The site on this target is a difficult mix: a greasy groove between helices, arginines along its rim, and beside it a strand and loops that expose polar backbone. A binder has to bury oily side chains in the groove without leaving charges unpaired at the edge. The target is the transcriptional activator FlhC from an unclassified Acidovorax, and the binder is a 70-residue minibinder.

Target sequence: MQLAKLEQLQYARELIQAKLRLSIVAALTDLTLEPLRKMWKEIHGERSPNGKLPESALSYVKTVQMVRNLSAIVLLHQRLHKTKEIQPRTLLQTWHAHNALLGQVDPSNVLDINAAYYALRDVRSNLLTVMQCNNCRISYIYDRELSLTSHCPYCKGE

Starting design: MKVDSDIRRFWKSLLADKEISAAEARRRFKAIMTKKGVSEEDIDDRFQLLFLVARSPNPEDAQLEALFAL

Predicted structure:
Amino acid sequence: MQLAKLEQLQYARELIQAKLRLSIVAALTDLTLEPLRKMWKEIHGERSPNGKLPESALSYVKTVQMVRNLSAIVLLHQRLHKTKEIQPRTLLQTWHAHNALLGQVDPSNVLDINAAYYALRDVRSNLLTVMQCNNCRISYIYDRELSLTSHCPYCKGE
Amino acid sequence: MKVDSDIRRFWKSLLADKEISAAEARRRFKAIMTKKGVSEEDIDDRFQLLFLVARSPNPEDAQLEALFAL
Repeated sequence: MQLAKLEQLQYARELIQAKLRLSIVAALTDLTLEPLRKMWKEIHGERSPNGKLPESALSYVKTVQMVRNLSAIVLLHQRLHKTKEIQPRTLLQTWHAHNALLGQVDPSNVLDINAAYYALRDVRSNLLTVMQCNNCRISYIYDRELSLTSHCPYCKGE
Repeated sequence: MKVDSDIRRFWKSLLADKEISAAEARRRFKAIMTKKGVSEEDIDDRFQLLFLVARSPNPEDAQLEALFAL
């Protein structure tokens, strides 16, 4: 009740610090947009971006490296939390684990948290499929209309 | 699960030879982990993260420890 509300406000602060879109923060925390806009301005010193709206994980998949990183996010979320449901804690823990594990050894692996969210959402809703390579068993995200996911991102044209 | 000498030896061999394919690396890792009683699902999950780190520009032993703490 009051403790649950305080917990969601603390998660909202962390999600906003990570620059998750306010509409997504609102949906995940069940808070209204007005206090979130105030929190964003307090944290970042400016209004939250508007106008440009990523619609799906597909809008972020521009390189094979992005396929690898989004596939790793999906794997990490399932491994750490054993669920496809997305909550503030599961998203933050997964995103932080990814950056600590993979971003540490290659800065280009540091993900936009919005990309991580959309990959998780689209797998949960079956808009993205998780495939396993028949050769190396690496799990990767797949969409029939996205040529970058037509083969395993590590086996070079498997 | 703790990182033992077999896992560390595998890790170092993977870092030393960048030509080892994902499939061959998986076979070697699976052989080690199966003897330790690890399920194939856990083997595949750990392998994917391990391989991604090992093939990064600056892989470090600390990441191996972090991966096995997950």

In the target, L75, L76, L101 and L102 lined the groove. R79 and R137 supplied positive charge, I138 and S139 lay on a strand, and G103 to V105 formed a loop. The binder met them mainly through its third helix, where L49 sat in the grease and D42 and D45 both paired with R79. Its second helix reached C136 and R137, and the loop after helix 3 ran along V105.

Every structure and outcome below was computed, not measured, so the binding effects are estimates that still need testing at the bench. Each mutant was compared with the parent, meaning the best design up to that point.

### R26E

R26, on the binder's second helix, lay against the target's C136 and R137, with its positive charge uncomfortably close to that of R137. The swap reversed the charge. Probably, R26E leaves the binder gripping the target less tightly, so the parent stayed. E26 did form a salt bridge with R137, but the binder shifted: A23 lost its contacts with N135 and C136, and D45 traded R79 for K82. The new ion pair perhaps did not repay what the shift cost.

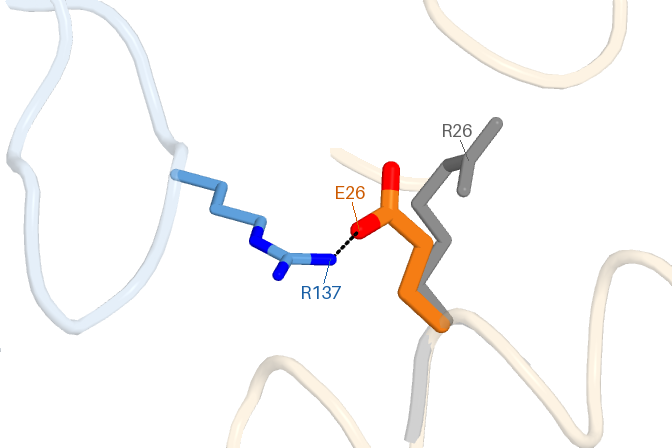
R26E near target residue R137, with the old binder laid onto the new pose; old side chain gray, new one orange, target blue. The close-ups each come from a single predicted structure, whose polar contacts are dashed; some don't hold up in repeat predictions, and the text doesn't count them.

### L49V

L49, on helix 3, was buried against the target's L75, L76 and L101. Valine is also greasy, but shorter. With L49V, the binder was predicted to hold the target much less firmly, and the parent was kept. V49 still touched L76 and L101 but no longer L75, while D45 lost its salt bridge with R79 and V53 its contact with L101. The likely reason is that the smaller side chain filled the groove less well.

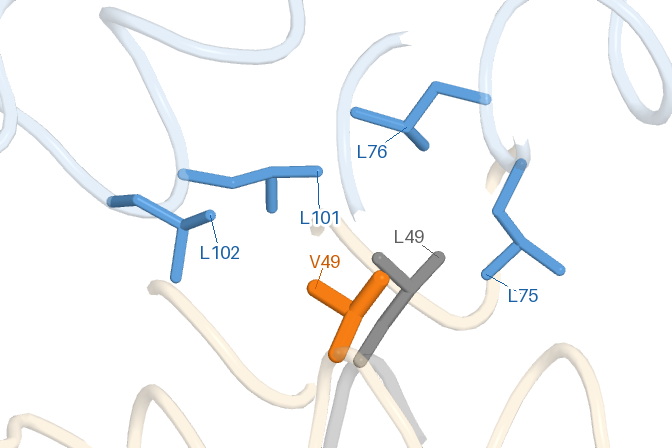
L49V among target residues L75, L76, L101 and L102.

### Q48F, L49I and P59E

This mutant carried three swaps. Q48 touched the target's L75, I138 and S139, and its side chain hydrogen-bonded to the backbone of S139. L49 filled the leucine groove, and P59, in the loop, only grazed V105. The combined effect on binding, judged against the parent, was predicted to be a large reduction, so none was carried forward. The model found no placement it could trust, which leaves no new contacts to interpret and no way to divide the blame.

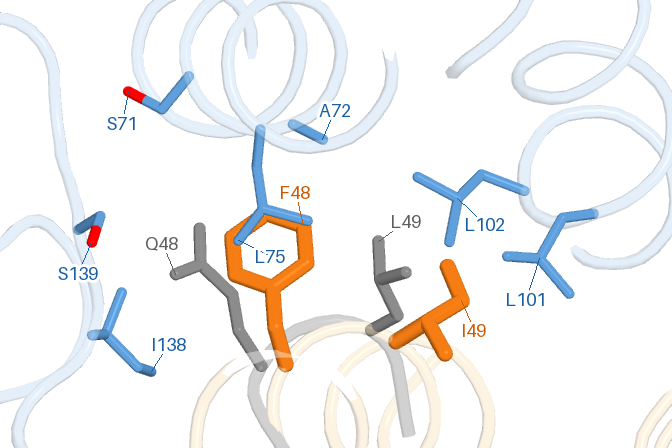
Q48F and L49I, laid onto the earlier design's pose, with target residues S71, A72, L75, L101, L102, I138 and S139.

### L70V

L70, at the binder's C-terminal end, brushed the target's L76, R79, L80 and L101. Probably, L70V leaves the binder holding the target about as tightly as before, and the parent stayed. V70 rested on L80, and its backbone hydrogen-bonded to R79, while L49 and V53 lost contact with L101. These gains and losses may roughly have cancelled.

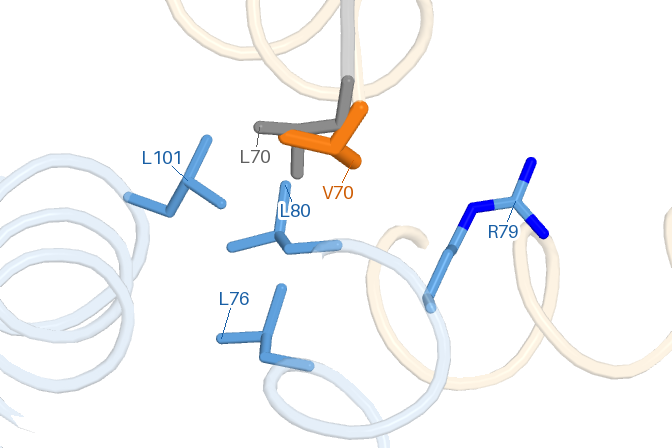
L70V near target residues L76, R79, L80 and L101.

### Q63D

Q63, in the loop before helix 4, touched the target's L101, Q104 and V105, and its side chain hydrogen-bonded to the backbone of A100. Aspartate is shorter and negatively charged. With Q63D, the binder was predicted to hold the target more firmly, and the mutant became the new parent. Yet D63 only skimmed L101 and Q104. N58 gained contact with V105 and L70 with L101, while L49 and V53 moved off L101. The contacts do not explain the gain.

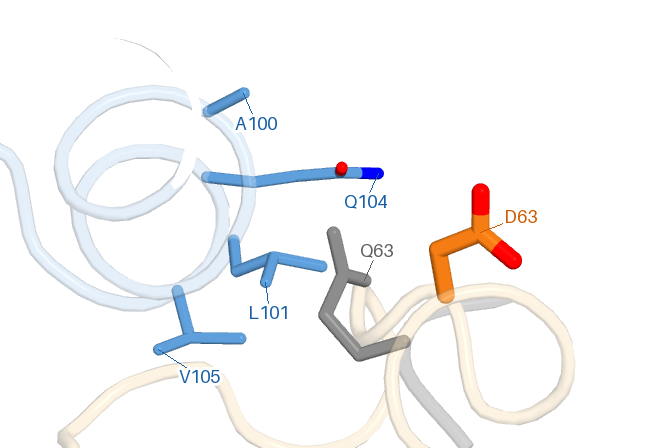
Q63D near target residues A100, L101, Q104 and V105.

### L49P

In the new parent, L49 rested against the target's L75 and L76. This swap put proline in the middle of helix 3. Its effect on binding, judged against the parent, was predicted to be a large reduction, and it was dropped. P49 merely grazed L102, D42 lost its salt bridge with R79, and D45 came away from L75. Q48 picked up Y154 instead. Proline fits poorly inside a helix, so a disturbed helix 3 is a reasonable suspect.

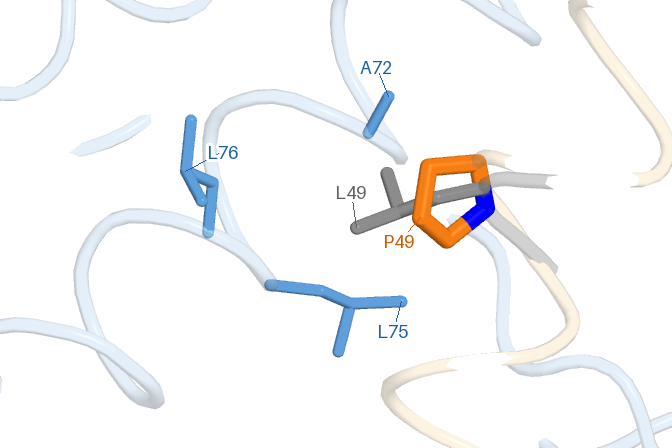
L49P near target residues A72, L75 and L76.

### L49Y

The same leucine, still against L75 and L76, was next exchanged for a large aromatic residue with a hydroxyl. Probably, L49Y leaves the binder holding the target less tightly, and the parent was retained. Y49 actually reached more of the target, touching A72, L76, H98, L101 and L102 and hydrogen-bonding to H98. But L75 was lost, and D45 gave up both L75 and its salt bridge with R79. The bulkier ring may have displaced neighbors that mattered more.

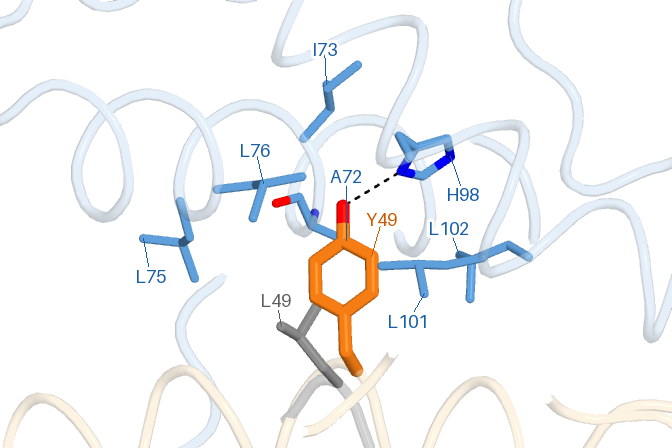
L49Y among target residues A72, I73, L75, L76, H98, L101 and L102.

### R26K

R26 still lay against C136 and R137 of the target. Lysine kept the positive charge but changed the shape of the side chain. With R26K, the binder was predicted to hold the target less firmly, so arginine stayed. K26 hydrogen-bonded through its side chain to the backbone of R137 but lost the packing against C136 and R137, and F51 came away from Y154. As the charge was unchanged, the lost packing is the likelier cause.

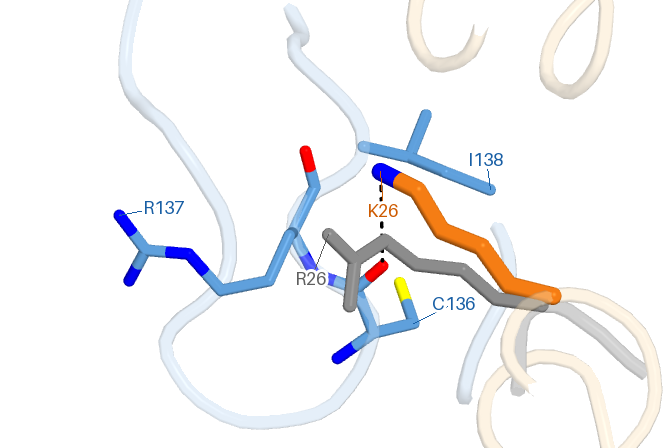
R26K near target residues C136, R137 and I138.

### D44E

D44, on helix 3, made only light contact with the target's Q132 and R137. Glutamate has the same charge on a longer side chain. The effect of D44E on binding, judged against the parent, was predicted to be a large reduction, and it was rejected. E44 kept no steady contact with the target, and D45 lost its salt bridge with R79. The extra length may have suited this spot badly, though so small a change hardly accounts for so large a drop.

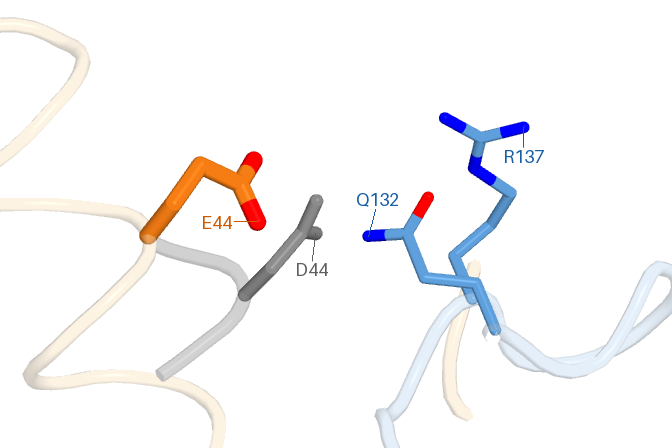
D44E near target residues Q132 and R137.

### A22M

A22, on helix 2, sat against the target's C136. Methionine offered a longer, flexible, greasy side chain. Probably, A22M leaves the binder holding the target just as tightly, and the parent was kept. M22 touched both C136 and Y154, but A23 left N135, R26 left C136 and F47 left I138. The added reach was perhaps offset by those losses.

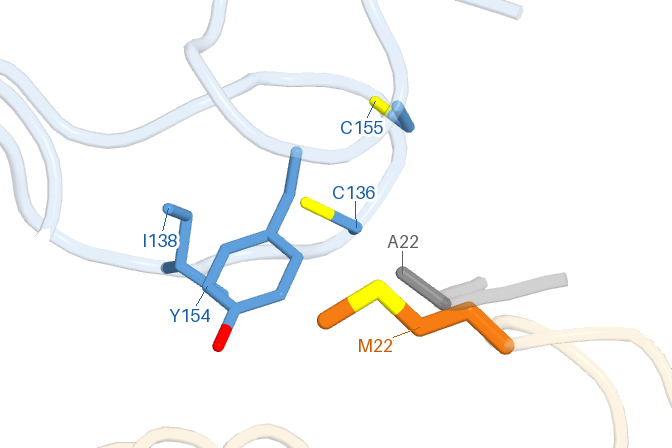
A22M near target residues C136, I138, Y154 and C155.

### L49E, D61T and A66P

Three swaps came together again. L49 rested on L75 and L76, the backbone of D61 hydrogen-bonded to Q104, and A66, on helix 4, brushed L101. With all three, the binder was predicted to hold the target much less firmly, and the parent stayed. No reliable placement emerged. A charged glutamate in a greasy groove is an obvious suspect, but the set cannot single it out.

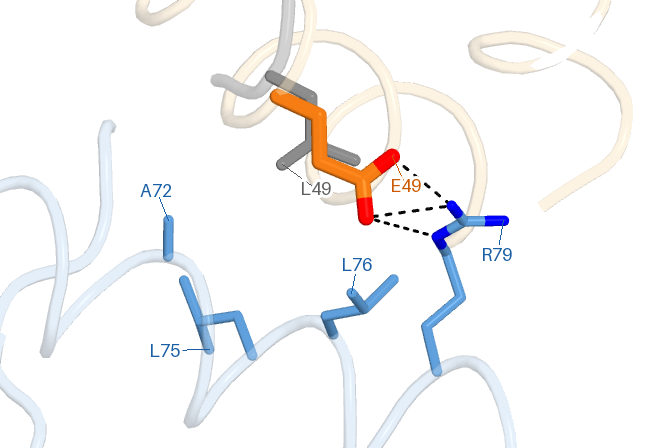
L49E near target residues A72, L75, L76 and R79.

### D42P, F51Y and V53A

All three positions were on helix 3: D42 formed a salt bridge with R79, F51 lay against Y154, and V53 touched V105. The combined effect on binding, judged against the parent, was predicted to be a reduction, and none was kept. Y51 and A53 held their old contacts, whereas P42 only grazed R79. The missing salt bridge is a plausible cause, though the swaps were not tested apart.

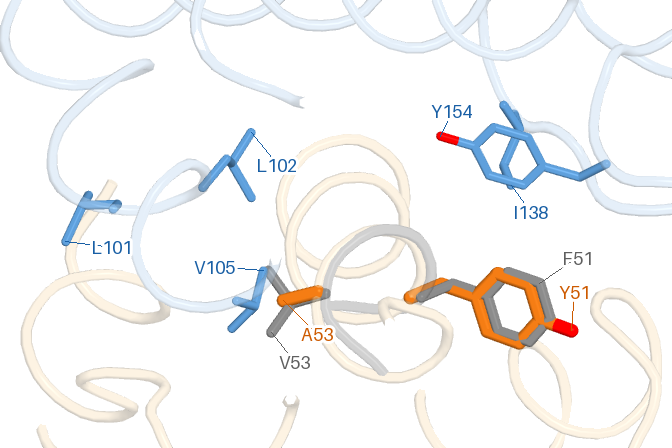
V53A and F51Y near target residues L101, L102, V105, I138 and Y154.

### R46A

R46, on helix 3, placed its positive charge near the target's R79. Alanine removed that charge. Probably, R46A leaves the binder holding the target about as tightly, so the parent was unchanged. A46 made no lasting contact. Relief from the repulsion apparently counted for little, perhaps because the arginine was not held close.

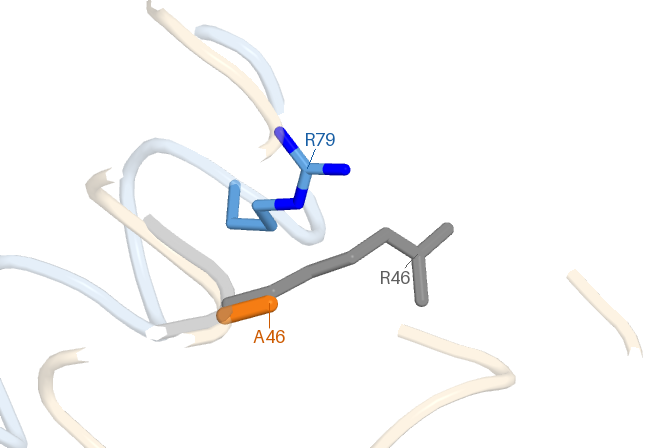
R46A near target residue R79.

### R46K

The same arginine was then exchanged for lysine, keeping the charge. With R46K, the binder was predicted to hold the target about as firmly, and the parent stayed. K46 remained near R79, like charge facing like. Together with alanine's result, this suggests that the side chain here matters little.

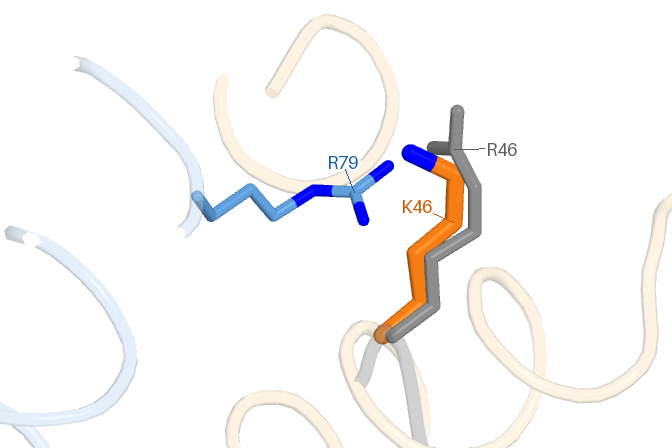
R46K near target residue R79.

### A62V

A62, in the loop beside D63, barely met the target's V105. Valine added a little greasy bulk. The effect of A62V on binding, judged against the parent, was predicted to be an improvement, and it was carried forward. V62 rested on both L101 and V105, although L49 lost L76 and L70 lost L101. Better burial of greasy surface at the loop is the likely reason.

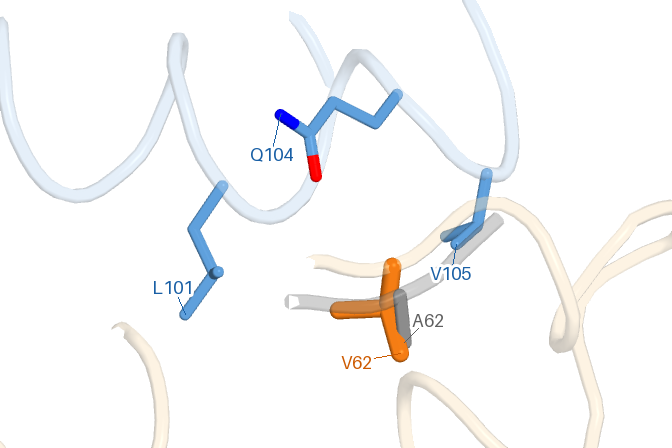
A62V near target residues L101, Q104 and V105.

### V53F

V53, near the end of helix 3, touched the target's V105. Phenylalanine is much larger. Probably, V53F leaves the binder holding the target far less tightly, so valine stayed. F53 reached L76, L101 and L102 but gave up V105. The contacts alone would not have foretold this; crowding by the big ring is one possibility.

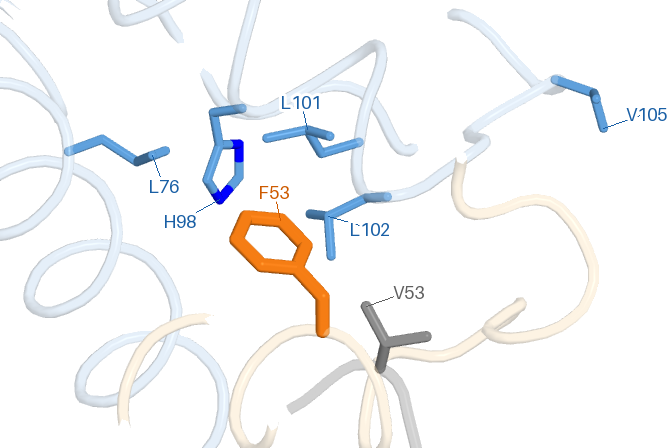
V53F near target residues L76, H98, L101, L102 and V105.

### N58S

N58, in the loop after helix 3, touched the target's V105 and shared a backbone-to-backbone hydrogen bond with it. With N58S, the binder was predicted to hold the target about as firmly, and the parent was kept. S58 preserved both contacts, while V62 and L67 left L101 and L70 returned to it. A bond made by the backbone need not depend on the side chain, which fits the result.

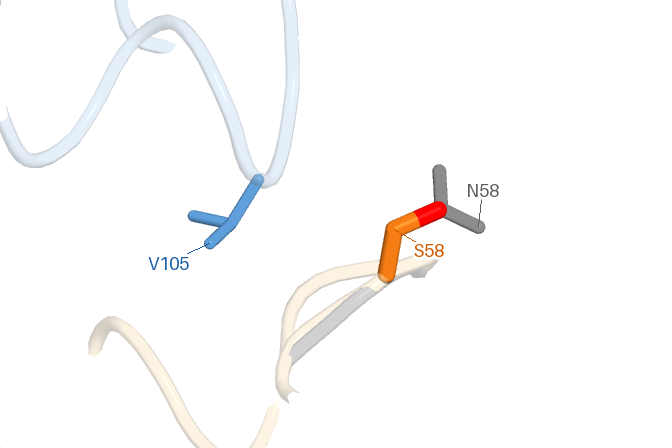
N58S near target residue V105.

### L52F, V53A and P57G

L52, on helix 3, touched the target's R68 and L102, V53 touched V105, and P57, in the loop, touched D106. The combined effect of the three swaps on binding, judged against the parent, was predicted to be an improvement, and all were adopted. F52 spread across R68, N69, A72, H98, L101 and L102, A53 met L101, and G57 only grazed L102. S56 gained a hydrogen bond to Q65. The broad aromatic contact may have helped, but the swaps were never separated.

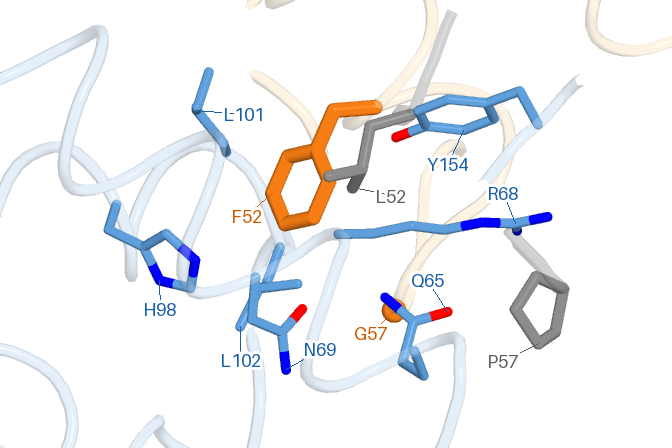
L52F and P57G near target residues Q65, R68, N69, H98, L101, L102 and Y154.

### What this target wants from a binder

The last mutant was the overall best, predicted to bind far better than the starting design. It carried L52F, V53A, P57G, A62V and Q63D.

Final design: MKVDSDIRRFWKSLLADKEISAAEARRRFKAIMTKKGVSEEDIDDRFQLLFFAARSGNPEDVDLEALFAL

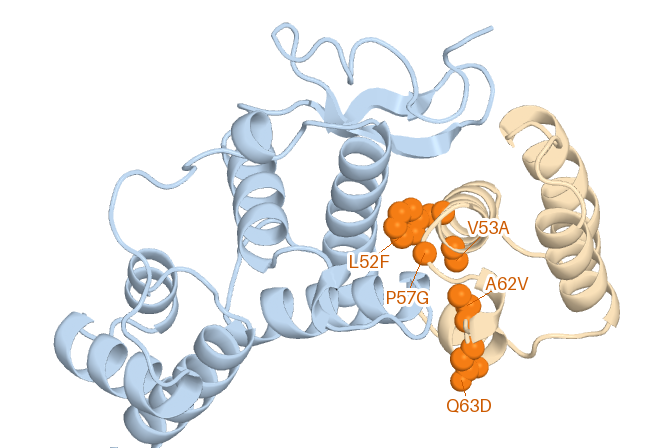
The whole final complex, target pale blue and binder pale orange, with the side chains that differ from the start shown as orange spheres.

The predictions favor a third helix that puts grease in the groove and acid at its rim. Position 49 wants leucine, facing L75 and L76: valine, proline and tyrosine each did worse alone, and isoleucine and glutamate appeared only in sets that failed. Position 52 may welcome a phenylalanine, and position 53 should avoid one. Alanine at 53 appeared in both a worse set and a better one, so its own value is open.

Around the arginines, the predictions favor keeping D42 and D45 to pair with R79, though D45 was never varied and D42 only within a set. D44 should not be lengthened to glutamate. Position 26 favors arginine over lysine or glutamate even beside R137, a warning against judging a site by charge alone.

In the loop, valine at 62 and aspartate at 63 were each favored, the second for reasons the contacts leave unclear. Positions 22, 46, 58 and 70 tolerated the swaps tried, which makes them sensible places to adjust other properties. Above all, new contacts did not guarantee a better prediction: L49Y and V53F both gained leucine contacts in the groove and still fell behind.